Engineer: What surface does this nanobody cover on the aerobactin siderophore biosynthesis IucA/IucC-like C-terminal domain-containing protein?

Analyst: A largely helical face, with neighbouring strand and loop, where arginines lie among aromatic and aliphatic side chains. Every structure and binding effect here is computed, not measured.

Engineer: The target sequence is: MRPEWVERELLDFGVHITNGPMTSDRTLAALFSEAAVMRLLEAEKEAMHAPNLAVAASMFSKRYAYLAVSSSLYLMTLYDGVYQFPPAACAFREDRKIEMDEAACSFVPLEGDRHEWREKVVRELFTECVTPLLDVLNRTSKLSYRILWENVAVRINSLYRSMMREAEEPAVKQRVREDYLYLKQAAGDVFGAQQNPFQHSLNLDDSLLETSNRKTCCMYYKLEKKSESLDYCLVCPLEKKKGTACS

The starting nanobody is: EVQLQASGGGFVQPGGSLRLSCAASGATFSLLAAGWFRQAPGKEREFVSAISWSDGNTHYYADSVKGRFTISRDNSKNTVYLQMNSLRAEDTATYYCAWDADGNLESPVDYWGQGTQVTVSS

Folding the sequences together gives this model.
């Protein structure tokens, strides 16, 4: 059984543990199929007024990385634990959150050697829950892997900078630093890839407090805006280049 | 369970100042972009200002408020602020804070605060 505080932490990320029904064509396992992803992307495209499926896929991958990657790494680094994302028992909701079946999920605290445990946690997260979805998004939307992986990297950078800024205990600061460095240096197979997709995009400095704009455009600026609103995403390289359009 | 509490509205004379604040509960709000919107009677809600996730170094302003308004955040209090100076009658509106993990400060936004009324009149 999971500690009650784990559910509260996940809820803050938009990850809900419930006994309620889930939409079967939006479970993570179902979304490994091109047909299910296409239906999701068409719905997202309509809801956000995106001009095409590549833009919708970019927005969806940014959201998914927050829900799944940021939440999992938060628990790993701050609480020395993992909350498993079983692909058949979690679903992407219409309100752009994740719902998980209570009966199928569990919190697994650190046991044994932390270095070995950490590699297992990261490998399982990416090879079971992240990389397969990015592959389907690439195939269905034509969005480049470079953009897809940087959408994930932006979430990791934001998370580790936040954790470093808020950490007060030296042991926690050290763990934040060590886990960030691990993600940047791990072998590509840990992420289900030939090369580590984060080598250059995890670009915080040694303090973990300096931020940098992403190298690729997430295409947020292509969304049709109904009123005066933010034109570019908050880390957009186009804003710093003063109107250079991304493509 | 997320609760957003906006405050700091009121009556002020043209040229005056107000400071709005919006406190959120929850440990992860430093991971969210934050912003302010406003809605005058009979008008659509419009963007006022936004500030980046945890670092607070990247911020944006609508053209109508640039140079007069300053957005900031204090992550230790999970609070975003809007310092409004040189207020004008056209700034009269209900002001809403918004928090969003994507930085998409459009609908749908992850969390909206309750509105606080700002009235600028002599």
């Amino acid at each position: 059984m999971r500690p009650e505080w784990v559910e509260r932490e996940l809820l803050d990320f938009g990850v809900h543990i419930t006994n309620g029904p889930m939409t079967s064509d939006r479970t993570l396992a179902a979304l490994f199929s091109e047909a299910a992803v296409m239906r999701l992307l068409e719905a997202e495209k309509e809801a956000m007024h995106a001009p095409n499926l590549a833009v919708a896929a970019s927005m969806f991958s940014k959201r998914y990385a927050y829900l799944a990657v940021s939440s999992s790494l938060y628990l790993m680094t701050l609480y020395d634990g993992v909350y498993q994302f079983p692909p058949a028992a979690c679903a992407f909701r219409e309100d752009r959150k994740i719902e998980m079946d209570e009966a199928a999920c569990s919190f697994v605290p650190l046991e044994g050697d932390r270095h070995e445990w950490r590699e297992k946690v990261v490998r399982e997260l990416f090879t079971e829950c992240v990389t397969p979805l990015l592959d389907v998004l690439n195939r269905t939307s034509k969005l480049s892997y470079r953009i897809l992986w940087e959408n994930v990297a932006v979430r990791i950078n934001s998370l580790y900078r936040s954790m470093m800024r808020e950490a007060e205990e030296p042991a926690v600061k050290q763990r934040v630093r060590e886990d960030y460095l691990y993600l940047k240096q791990a072998a590509g197979d840990v992420f289900g890839a030939q090369q580590n997709p984060f080598q250059h995009s995890l670009n915080l400095d040694d303090s973990l407090l300096e931020t940098s704009n992403r190298k690729t455009c997430c295409m947020y600026y292509k969304l049709e805006k109904k009123s005066e609103s933010l034109d570019y995403c908050l880390v957009c390289p186009l804003e710093k280049k003063k109107g250079t359009a991304c493509s | 369970e997320v609760q957003l509490q906006a405050s700091g509205g009121g009556f002020v004379q043209p040229g005056g100042s107000l400071r709005l604040s919006c406190a959120a509960s929850g440990a992860t709000f430093s991971l969210l972009a934050a912003g302010w919107f406003r809605q005058a009677p009979g008008k659509e809600r419009e963007f006022v200002s936004a500030i980046s996730w945890s670092d607070g170094n990247t911020h944006y302003y609508a053209d109508s408020v640039k140079g007069r308004f300053t957005i900031s955040r204090d992550n230790s209090k999970n609070t975003v602020y809007l310092q409004m100076n040189s207020l004008r009658a056209e700034d009269t509106a209900t002001y809403y804070c918004a928090w969003d993990a994507d930085g998409n400060l459009e609908s749908p936004v992850d969390y909206w605060g309750q509105g606080t009324q700002v009235t600028v009149s002599s």

Numbering is sequential along each chain, with no antibody scheme, and every change is in the binder. What does N104I do in CDR3?

Analyst: N104 rests against target Y220. The change is predicted to be harmless, with no gain, so the parent sequence stays. Isoleucine meets the same ring, suggesting that the amide is dispensable.

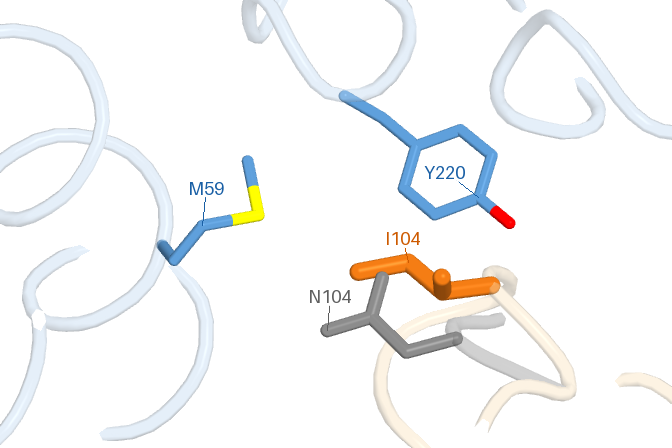
N104I beside target M59 and Y220, with the old side chain gray, the new one orange and target residues blue. Here and below, any dashes link polar atoms that lie close in one sampled model; the text follows the consensus of the predictions, so the two can differ.

Engineer: And D110K, in the same loop?

Analyst: D110 forms a salt bridge with target R63. The variant is a far poorer predicted binder and is dropped. It has no reliable pose; lysine probably turns attraction to the arginine into repulsion.

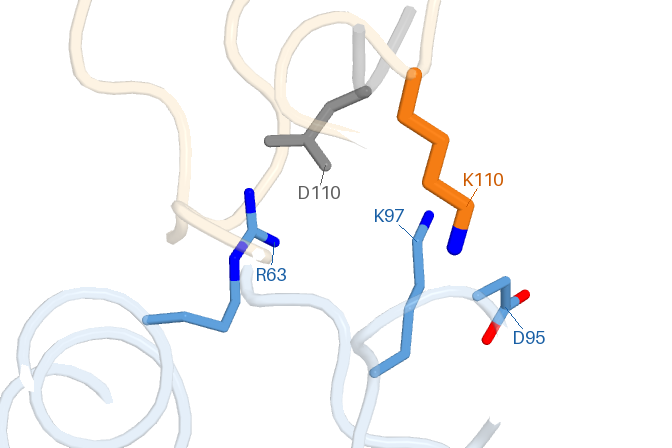
D110K laid onto the earlier pose, near target R63, D95 and K97.

Engineer: What about A101D, also in CDR3?

Analyst: A101 lies against target Y66, and its backbone hydrogen-bonds to target R155. Aspartate is predicted to be very harmful, so alanine stays. No convincing complex emerges. Despite the nearby arginines, burying a carboxylate against the ring may cost too much.

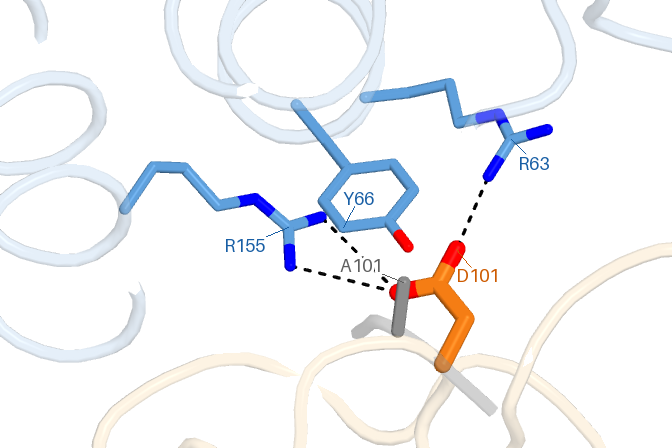
A101D with target R63, Y66 and R155.

Engineer: How does S54P fare in CDR2?

Analyst: S54 hydrogen-bonds to target R161. Proline scores level with the parent sequence and is not adopted. It leans on R161 instead, so that hydrogen bond seems replaceable.

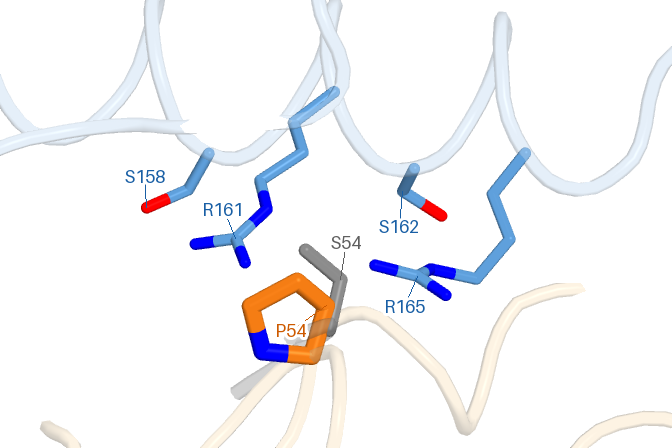
S54P among target S158, R161, S162 and R165.

Engineer: What happens with T28I+N104I+E106R?

Analyst: In CDR1, T28 touches target D12 and F13, hydrogen-bonding to D12's backbone. In CDR3, N104 meets target Y220, while E106 contacts target K225 and S229, hydrogen-bonding to the serine. The combination is a better predicted binder and becomes the parent sequence.

I28 keeps the packing without the hydrogen bond, and I104 only grazes Y220. R106 reaches target L223 and hydrogen-bonds to the backbone of target E224. N104I alone was neutral, which points toward the other two, but this step cannot assign the credit.

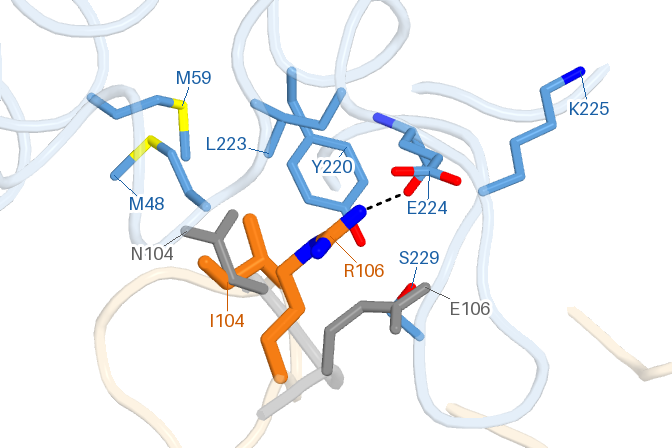
E106R and N104I, with target M59, Y220, L223, E224 and S229.

Engineer: And G103S+S107K+D110S, all in CDR3?

Analyst: G103 and S107 have no lasting target contact, while D110 pairs with target R63. Together these changes are expected to reduce affinity sharply, and none is kept. The pose becomes uncertain. Losing the salt bridge would fit the D110K result, though the other changes could also disturb the loop.

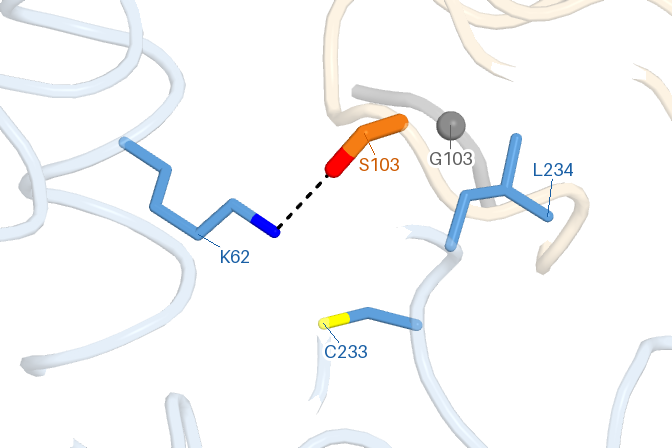
G103S near target K62, C233 and L234.

Engineer: What does A101I do?

Analyst: It replaces the alanine that touches target Y66 and bonds through its backbone to target R155. This is expected to enhance affinity, and it joins the parent sequence. Isoleucine preserves both contacts and adds packing against target R63, probably filling space that alanine leaves empty. Elsewhere, binder Y111 gains contact with target K97, while binder D102 loses its salt bridge to R155.

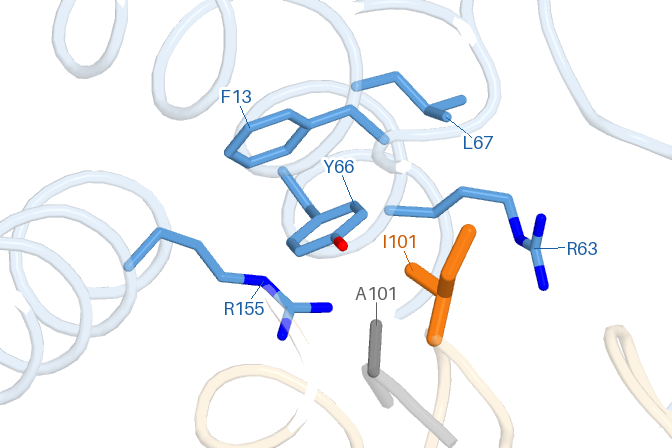
A101I amid target F13, R63, Y66, L67 and R155.

Engineer: How about A27H in CDR1?

Analyst: A27 now only brushes target E9, D12 and Y74. Predicted binding is essentially unchanged, so alanine remains. Histidine hydrogen-bonds to Y74, but such a bond may merely replace one with water.

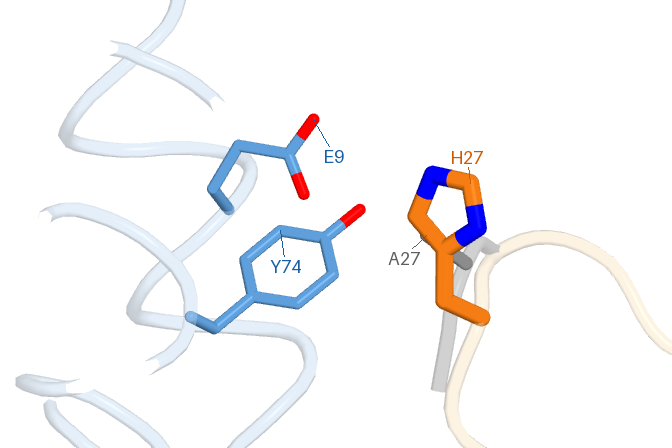
A27H with target E9 and Y74.

Engineer: And I101G?

Analyst: I101 packs against target R63 and Y66, with its backbone bonded to target R155. The glycine variant is expected to be a much weaker binder and is discarded. It finds no dependable pose. Removing the side chain probably both empties the contact and loosens CDR3.

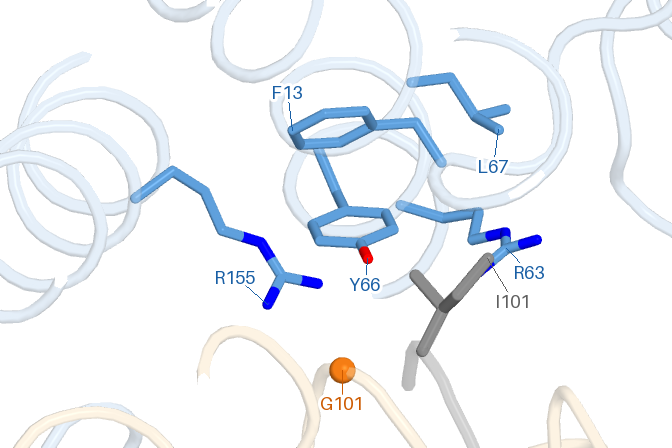
I101G with target F13, R63, Y66, L67 and R155.

Engineer: What comes of D55Y in CDR2?

Analyst: D55 is by now only in faint contact with target R161. The change is predicted to be neutral and is left out. The binder shifts and tyrosine just skims target V154, so neither residue seems to contribute much in these poses.

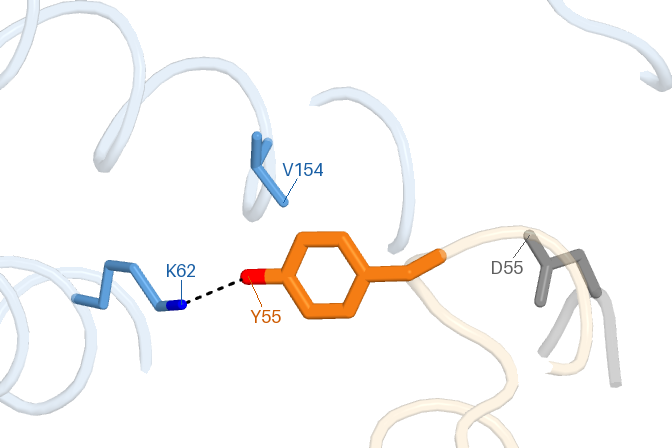
D55Y near target K62 and V154, with the old binder laid onto the new pose.

Engineer: What about A27Y+W53Y+T58I?

Analyst: A27 brushes target E9, D12 and Y74. In CDR2, W53 hydrogen-bonds to target S158, and T58 has no consistent partner. The variant scores about the same as the parent sequence, which stands.

In a shifted pose, Y27 packs against target Y74, S162 and E166, hydrogen-bonding to S162 and the backbone of target M163. Y53 and I58 scarcely reach target R155 and P237, respectively. Gains and losses may cancel, but the contacts don't settle that.

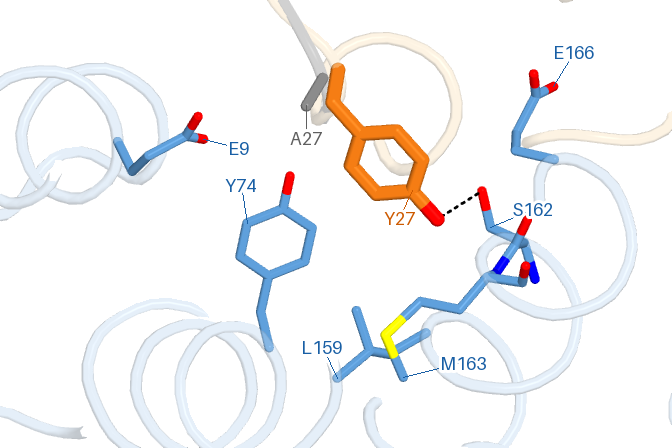
A27Y with target Y74, S162, M163 and E166.

Engineer: And P108A in CDR3?

Analyst: P108 lightly touches target R96. Alanine is predicted to be harmless but no help, and proline stays. That contact disappears and the pose moves, bringing binder W53 onto target V235 and binder T58 onto target L234, perhaps in compensation.

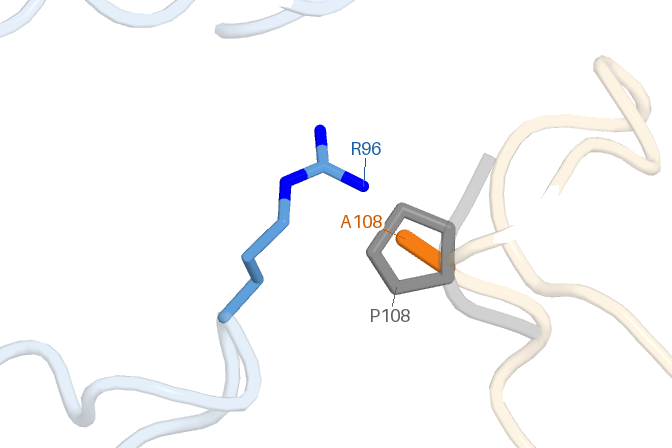
P108A beside target R96.

Engineer: What does W53A do?

Analyst: It removes the tryptophan that hydrogen-bonds to target S158. The variant scores above the parent sequence and replaces it. Alanine has no steady contact itself, but the binder repositions and its D55 forms a salt bridge with target R165. Shedding the bulky ring may let CDR2 settle more favorably.

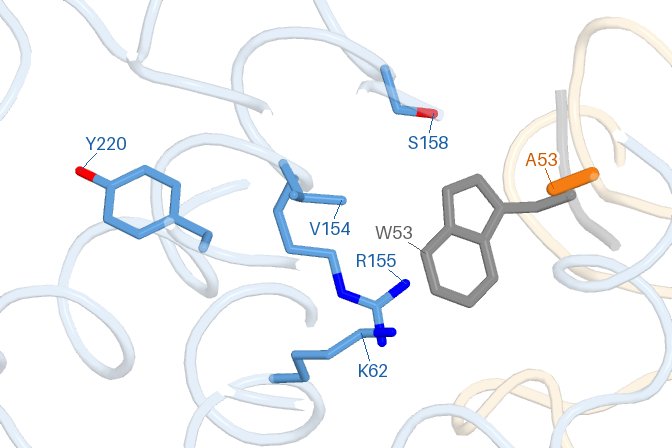
W53A near target V154, R155, S158 and Y220.

Engineer: And L32R in CDR1?

Analyst: L32 sits against target Y66. Arginine makes a much poorer predicted binder, so leucine is retained. The pose shifts, and R32 hydrogen-bonds to the backbone of target D12 instead. That probably cannot repay the lost nonpolar packing, especially with a positive charge added near an arginine-rich surface.

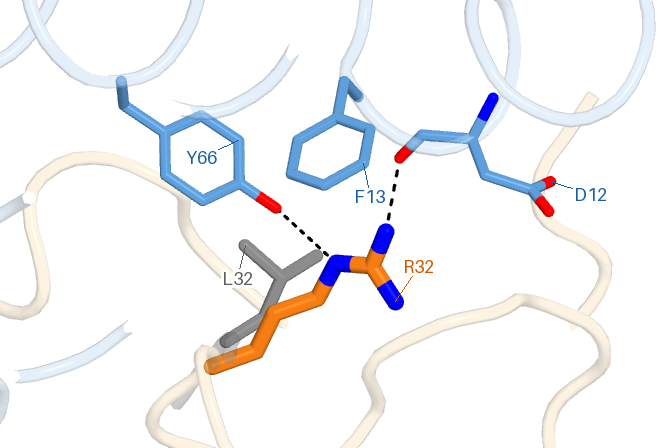
L32R with target D12, F13 and Y66.

Engineer: Which design is best overall?

Analyst: The one carrying T28I+W53A+A101I+N104I+E106R. It is a far better predicted binder than the start, with a confidently modelled interface.

Its sequence is: EVQLQASGGGFVQPGGSLRLSCAASGAIFSLLAAGWFRQAPGKEREFVSAISASDGNTHYYADSVKGRFTISRDNSKNTVYLQMNSLRAEDTATYYCAWDIDGILRSPVDYWGQGTQVTVSS

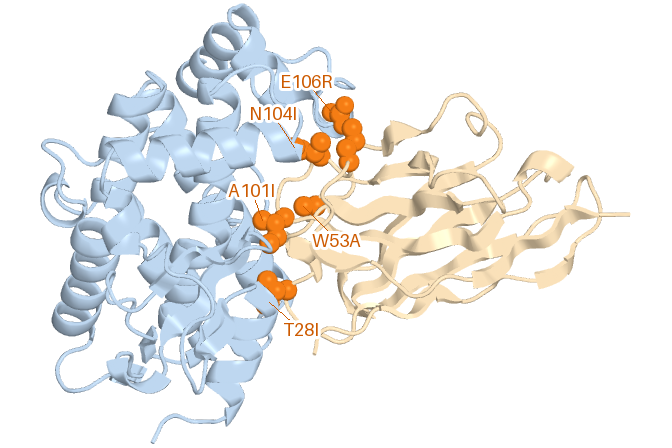
The final complex, with the target pale blue, the binder pale orange and side chains that differ from the start as orange spheres.

Engineer: So what does this target want from a binder?

Analyst: The predictions favor nonpolar packing flanked by acidic side chains. Binder I28, L31, L32 and I101 cover the patch around target F13 and Y66, and I104 now meets target M59. At binder position 101, isoleucine beats alanine, and its backbone holds target R155.

Binder D110 and D102 pair with target R63, and D102 also with target R96. Binder D55 and S54 engage target R165, and binder S30 hydrogen-bonds to target S162. Of these polar positions, 110 has the clearest support, since several others were never varied or were varied only in earlier poses.

The predictions also favor a small residue at binder position 53, while extra contacts at 27 bring no evident gain. They argue against aspartate or glycine at 101, arginine at 32, and giving up the negative charge at 110.